# Fitting a helical minibinder to a nucleotidyltransferase

A surface that mixes oily and charged side chains poses a double problem: a binder must shield the nonpolar groups from water without stranding a charge. This site, on a nucleotidyltransferase from Bacteria candidate phyla, is such a surface, formed mostly by helices carrying leucine, methionine and isoleucine alongside arginine and acidic residues. The binder is a helical protein of 72 residues.

Target sequence: MVKDKLRIKDILNSIHNIGVFLEGKYYEDLEGSMLLKSAVMAQLMIIGEAAKNVSEKTKEKYEDIEWKKASSMRDILIHEYFGVEWEIVWDTIKEDLPILEAKLQEIYEETSNDKD

Starting binder: SVSEVLIEALEKVMDMAKDNDDDPEARMDALFDVLMLAQMILNNPDITEEDKKRVEKIRQAARELMEEIKAQ

Co-folded model of the target and the binder:
Amino acid sequence: MVKDKLRIKDILNSIHNIGVFLEGKYYEDLEGSMLLKSAVMAQLMIIGEAAKNVSEKTKEKYEDIEWKKASSMRDILIHEYFGVEWEIVWDTIKEDLPILEAKLQEIYEETSNDKD
Amino acid sequence: SVSEVLIEALEKVMDMAKDNDDDPEARMDALFDVLMLAQMILNNPDITEEDKKRVEKIRQAARELMEEIKAQ
């Protein structure tokens, strides 16, 4: 659970960072900036790796979270061989990440209110 | 700066790769992510020479760990 709490915080921090990077920006800003693409891609890789490292016990406890979808965040970037589909990345950020964030924030606050 | 954010992310992915101690396939996958992220950072034309050296050092450490896993 302590290691799982750290992985959940990693996911939440990365979602927050993506929000900061894209504040006041549109798809065209992301599409036109290699630096912004790199920053967003880095955060999506963290989300995927952290989700993979959450224990099966925690995943069973919180079954309403789409853990497999979270662990596949990297895969939405499509391998370098086929190129990255940045419209899909944009849609994932706008549609999927807020849902994941809300659910994970509830878990994090439950475990943060426990005495440590 | 954006460089600091990217290098911090690179270091985080590398740390998680080291943390996958009993699953060689998962470690290899995470190490491939380190290599991909390092290359993206190195492709940035505005990277400082100091940051370039930091990233190249992490990339080499990831390559060495991948070779150790293959030798097992």

All structures and binding changes here are a computational model's predictions, not laboratory observations. Each trial is compared with the parent sequence, the best design up to that point.

## The two contact helices

Trial 1 puts leucine in place of the binder's Ala9, glutamate in place of Asp33 and aspartate in place of Met36. In the parent, Ala9 rests on target Ile46, Asp33 forms a salt bridge with target Arg74, and Met36 lies against target Met45. The variant ranks far lower and cannot be placed reliably on the target. Crowding at position 9 or a charge against Met45 could be responsible, but the mutations cannot be separated.

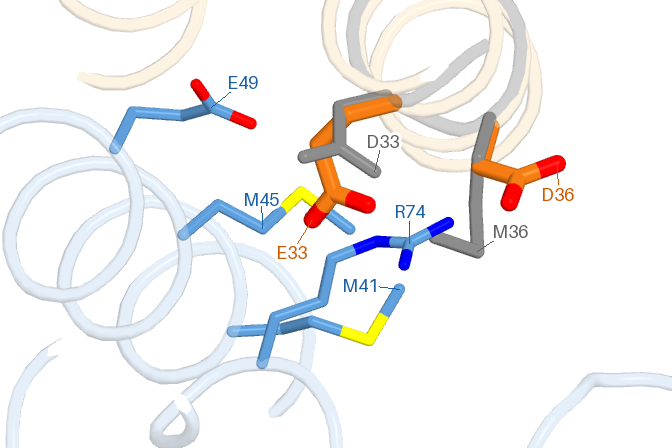
Glu33 and Asp36, laid onto the parent's pose, near target Met41, Met45, Glu49 and Arg74, with old side chains gray, new ones orange and target residues blue. These views use one predicted model apiece and draw its polar contacts as dashes; the text counts only contacts that most of the models share.

Trial 2 has histidine in place of Asn20, which grazes target Asn53, and tyrosine in place of Met40, which meets target Ser38 and Met41. The ranking is essentially unchanged, and the parent stays. His20 finds no lasting partner, while Tyr40 keeps only Met41, so the ring appears to offer little over a flexible methionine.

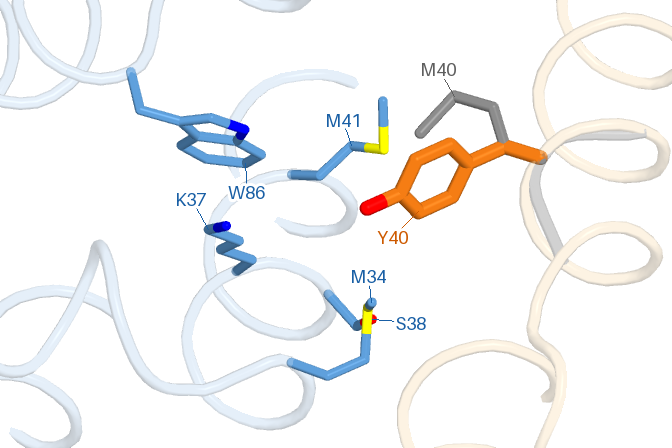
Tyrosine in place of Met40 near target Lys37, Ser38, Met41 and Trp86, with the old binder laid onto the new pose.

Trial 3 places isoleucine in place of the binder's Val2, which sits against target Leu35 at the start of helix 1. The modelled interaction holds level, and valine is retained. Isoleucine meets the same leucine, its extra carbon reaching no new partner.

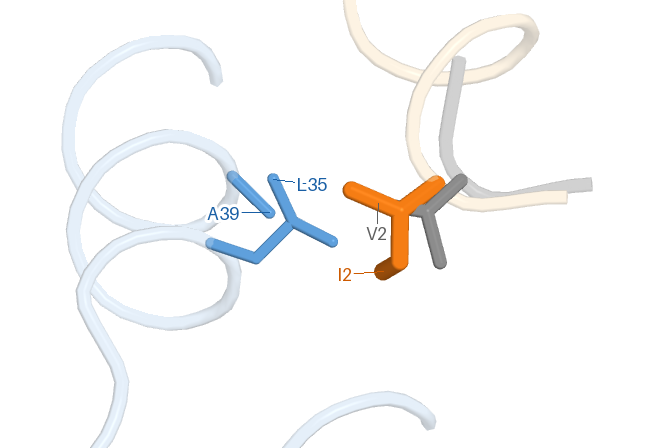
Isoleucine in place of Val2, with target Leu35 and Ala39.

Trial 4 introduces leucine in place of Val13, a helix 1 residue that only brushes target Ile46. The modelled interface improves greatly, and this variant becomes the parent sequence. Leu13 reaches target Met45, Ile46 and Glu49. Its branch lies one carbon farther from the backbone than valine's, which probably lets it fill a space that valine leaves open. Leucine also suits a helix better.

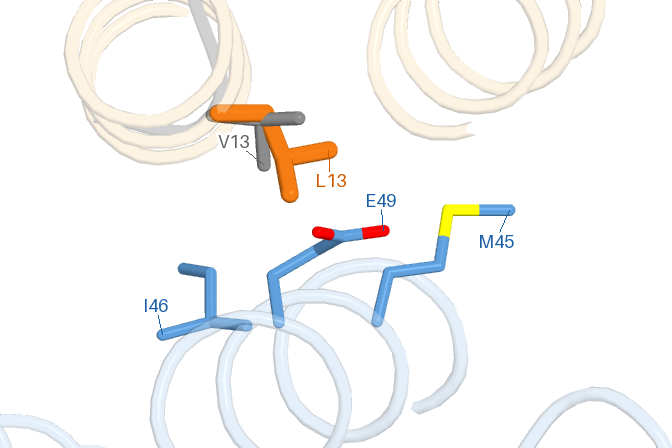
Leucine in place of Val13, with target Met45, Ile46 and Glu49.

## The loop after helix 2 and the helical faces

Trial 5 uses valine in place of Asn44, which skims target Leu35, and methionine in place of Ile47, which has no regular partner. This design ranks higher, and both loop mutations are carried forward. Val44 settles against Leu35, while Met47 stays out of steady contact. Giving the target's leucine a nonpolar neighbor is the likelier explanation, although valine is not tested alone.

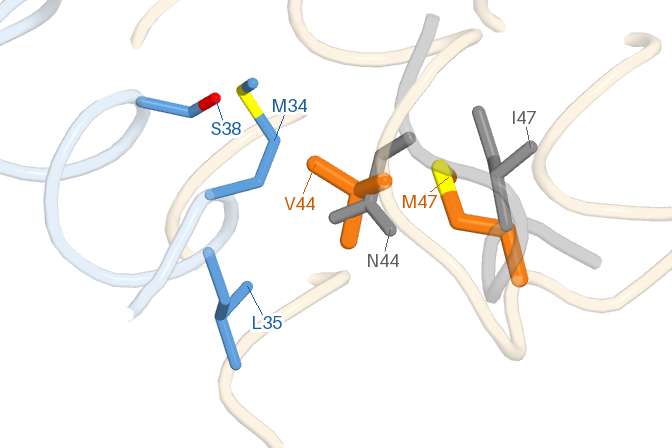
Valine in place of Asn44 and methionine in place of Ile47, with target Met34, Leu35 and Ser38.

Trial 6 combines isoleucine in place of Ala9, histidine in place of Ala30 and glutamate in place of Asp33. Ala9 lightly contacts target Ala42, Gln43 and Ile46, Ala30 grazes target Glu49, and Asp33 pairs with target Arg74. The variant is expected to be a much weaker binder, with no dependable bound arrangement. As in trial 1, position 9 grows and the acid at 33 lengthens; either might keep the helices from seating.

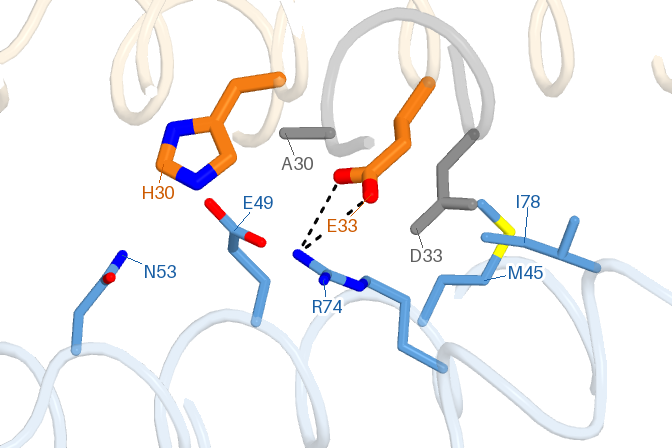
Glu33 and His30, with target Met45, Glu49, Asn53, Arg74 and Ile78.

In trial 7, the binder has glutamate in place of Met16, which lies on target Glu49 and Ala50, and phenylalanine in place of Val44, the neighbor of target Leu35. It ranks far lower, and its position on the target is uncertain. Glu16 would bring a negative charge toward Glu49, and Phe44 may be too bulky for the loop's position.

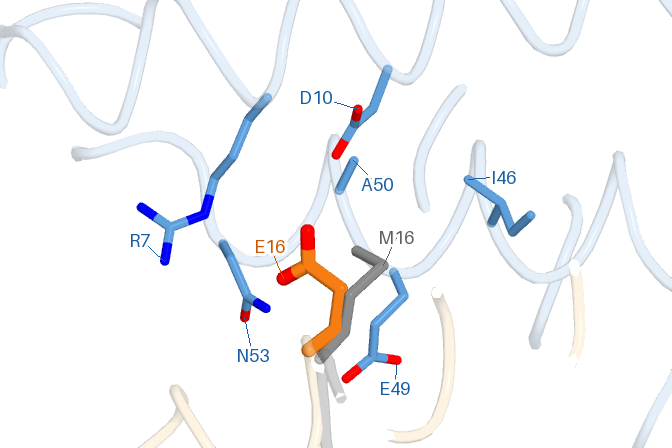
Glutamate in place of Met16, with target Arg7, Asp10, Ile46, Glu49, Ala50 and Asn53.

## The helix bearing target Met45 and its flanks

Trial 8 puts glutamine in place of Leu13, which spans target Met45, Ile46 and Glu49, and isoleucine in place of Leu37, which covers target Ala42. The modelled interface deteriorates sharply. Gln13 retains only Glu49, and Ile37 shifts to Met45. A polar amide is a poor cover for nonpolar side chains, so position 13 is the leading suspect, though Ile37 may contribute.

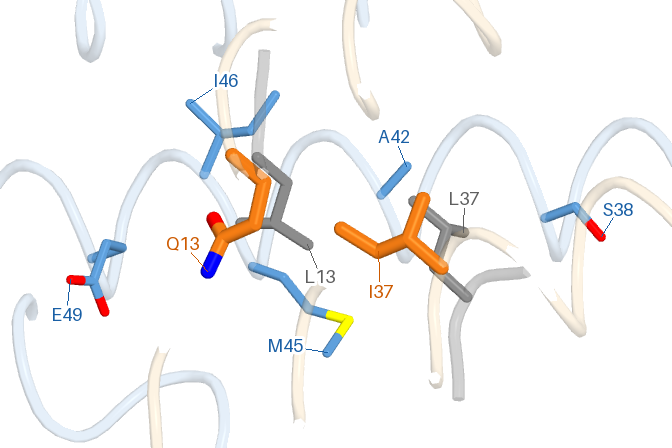
Gln13 and Ile37, with target Ser38, Ala42, Met45, Ile46 and Glu49.

Trial 9 sets tyrosine in place of both Val2, beside target Leu35, and Asp33, the partner of target Arg74. The modelled interaction gets weaker. Tyr2 still meets Leu35, while Tyr33 lies against target Met45, Arg74 and Ile78 and hydrogen bonds to target Asp75. These contacts may not repay the lost salt bridge, or the ring at position 2 may carry its own cost.

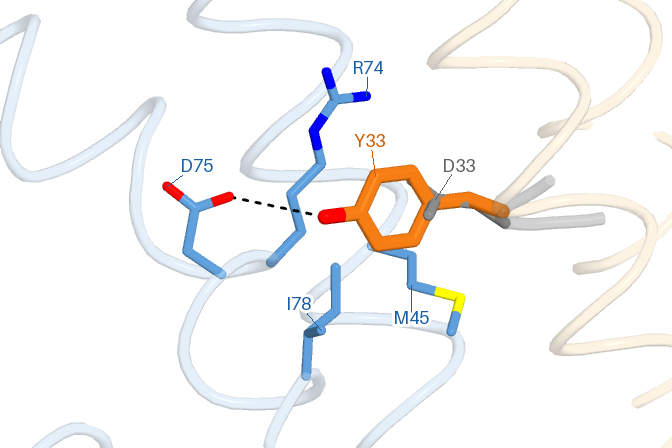
Tyrosine in place of Asp33, with target Met45, Arg74, Asp75 and Ile78.

Trial 10 brings threonine in place of Ala9, tryptophan in place of Lys12 and methionine in place of Asn20. Ala9 skims target Ala42, Gln43 and Ile46; Lys12 meets Ile46 and forms a salt bridge with target Asp10, near the like charge of Arg7; Asn20 grazes target Glu49 and Asn53. The design ranks lower. Thr9 hydrogen bonds to Gln43, Trp12 hydrogen bonds to Asp10 and spreads across Ile46, Glu49 and Ala50, and Met20 remains peripheral. However, the salt bridge is gone and the binder's Leu13 loses Met45 and Ile46, suggesting that the added bulk displaces a more useful contact.

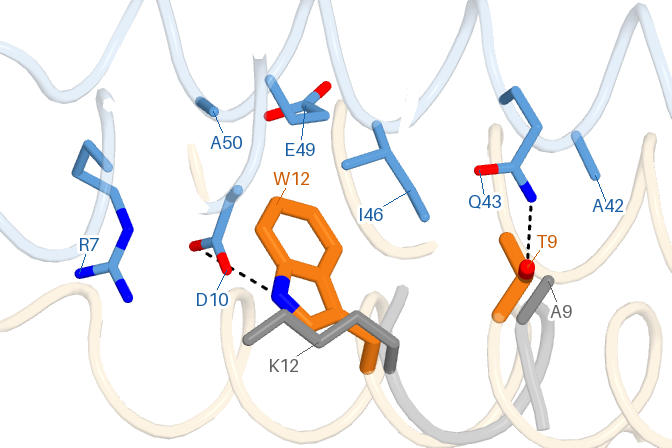
Trp12 and Thr9, with target Arg7, Asp10, Ala42, Gln43, Ile46, Glu49 and Ala50.

Trial 11 has asparagine in place of Leu6, which rests on target Ser38 and Ala39, and isoleucine in place of both Leu13 and Leu37. Leu13 spans target Met45, Ile46 and Glu49, and Leu37 covers Ala42. A weaker binder is expected. Asn6 hydrogen bonds to Ser38 and Ile37 adds target Met41 and Met45, but Ile13 keeps only Ile46. Isoleucine branches near the backbone, as valine does, so shape may matter at position 13 as well as hydrophobicity.

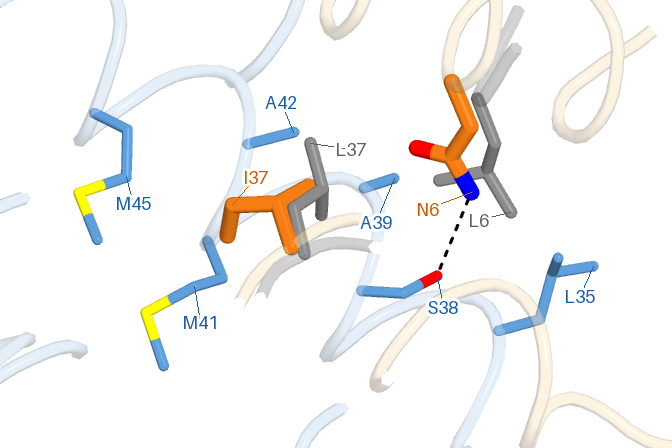
Asn6 and Ile37, with target Leu35, Ser38, Ala39, Met41, Ala42 and Met45.

## The binder's periphery and its charged contacts

Trial 12 introduces proline in place of Asp21 in a loop, arginine in place of Phe32 in helix 2 and glutamate in place of Lys57 in helix 3. None of the old residues contacts the target consistently. The modelled interaction gets stronger, and all three mutations enter the parent sequence. The new residues have no steady partners either, so their contacts do not explain the gain. Elsewhere, the binder's Asn20 gains a hydrogen bond to target Asn53 and Asp33 reaches target Met45, hinting at an indirect adjustment.

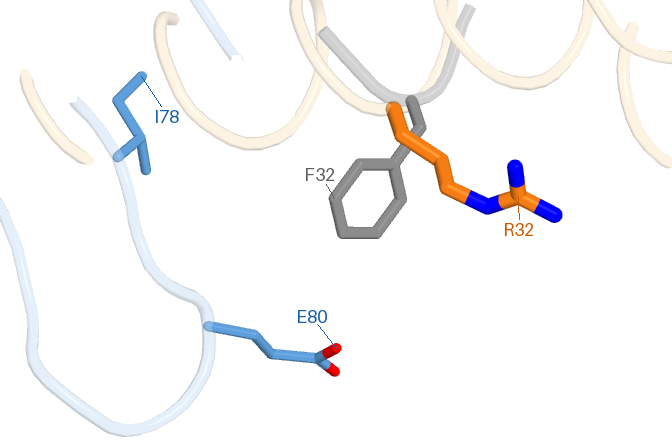
Arginine in place of Phe32, with target Ile78 and Glu80.

Trial 13 places glutamine in place of Lys12, which pairs with target Asp10 and touches Ile46, and phenylalanine in place of Leu13, which covers target Met45 and Ile46. The variant falls far below its parent in the ranking. Gln12 keeps Ile46 without the salt bridge, and Phe13 meets Met45, Ile46 and Glu49. The binder's Met36 loses Met45 and its Val44 loses target Met34, so the ring may prop the surfaces apart, compounding the lost charge pair.

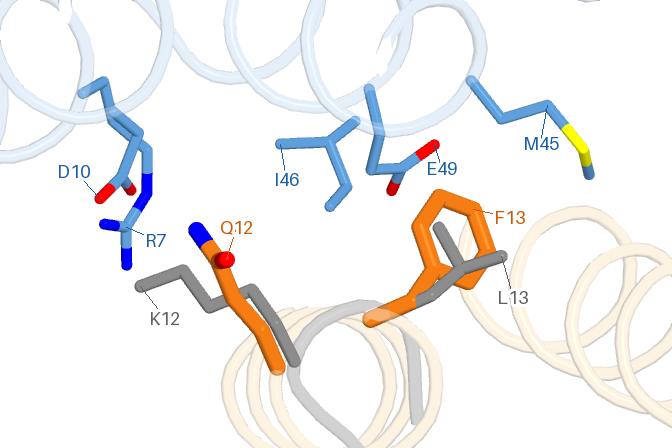
Phe13 and Gln12, with target Arg7, Asp10, Met45, Ile46 and Glu49.

Trial 14 pairs serine in place of Leu6, the neighbor of target Ser38, with tyrosine in place of Asp33, which meets target Met45 and bridges to Arg74. The modelled interaction gets much weaker. Ser6 hardly reaches Ser38 and Ala39, Tyr33 repeats its contacts from trial 9, and the binder's Leu13 loses target Ile46. An underfilled space and a missing salt bridge probably both contribute.

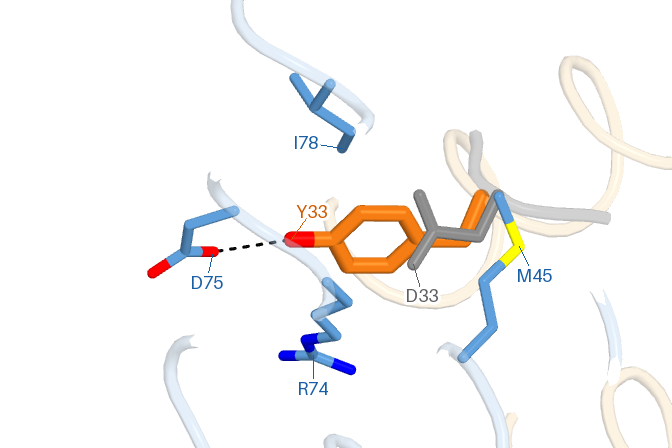
Tyrosine in place of Asp33, with target Met45, Arg74, Asp75 and Ile78.

## Around target Leu35

Trial 15 puts isoleucine in place of Val2, now against target Phe21 and Leu35, and glutamate in place of the binder's Asp46, a loop residue without a steady partner. The modelled interface improves, and both mutations are kept. Ile2 has the same neighbors as valine, while Glu46 reaches Leu35, presumably with its longer carbon stem. Since isoleucine alone makes little difference in trial 3, Glu46 is the likelier contributor, though the parent has changed since then.

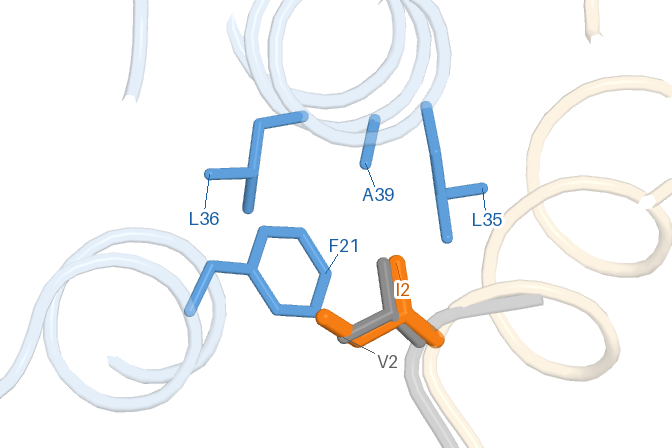
Isoleucine in place of Val2, with target Phe21, Leu35, Leu36 and Ala39.

Trial 16 tests tyrosine in place of the binder's Leu6, which rests on target Ser38. This variant is expected to be a far weaker binder. Tyr6 touches target Leu35, Ser38 and Ala39, but in helix 2, Asp33 loses target Met45 and approaches the like charge of Glu49, while Met40 loses target Trp86. The ring seems too large to fit without shifting the binder.

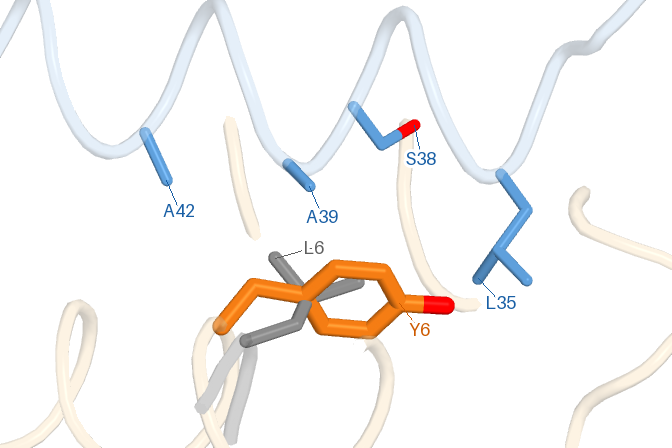
Tyrosine in place of Leu6, with target Leu35, Ser38, Ala39 and Ala42.

## What the target wants

The best design comes from trial 15. It ranks far higher than the starting binder, and its interface is predicted with confidence.

Final binder: SISEVLIEALEKLMDMAKDNPDDPEARMDALRDVLMLAQMILNVPEMTEEDKKRVEEIRQAARELMEEIKAQ

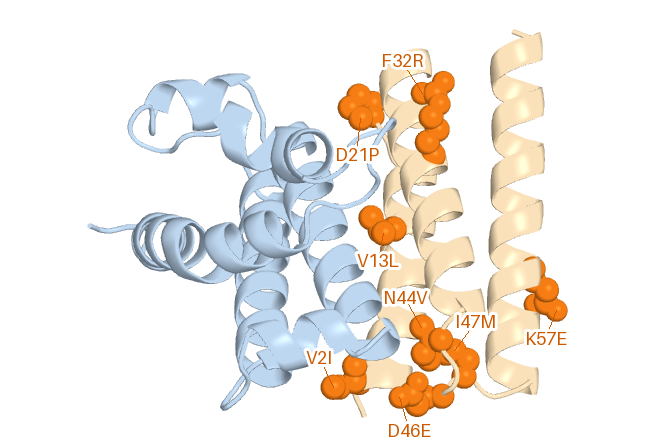
The final complex, with the target pale blue, the binder pale orange and side chains that differ from the start as orange spheres.

The predictions favor medium-sized nonpolar side chains along the binder's contact face. The clearest case is leucine at position 13, against target Met45 and Ile46. Leu6 sits against target Ser38, Leu37 covers Ala42, and the binder's methionines 16, 36 and 40 extend the contact. Around target Leu35, the predictions favor valine or isoleucine at position 2, valine at 44 and probably glutamate at 46.

They also favor keeping the salt bridges from Lys12 to target Asp10 and from Asp33 to target Arg74, and keeping alanine at position 9, although these positions change only alongside others. The clearest thing to avoid is a large ring at position 6. Combined mutations also warn against polar residues at 6 or 13, a ring at 13 and acids at 16 or 36. In these models, a new contact tends to help only when the existing fit survives it.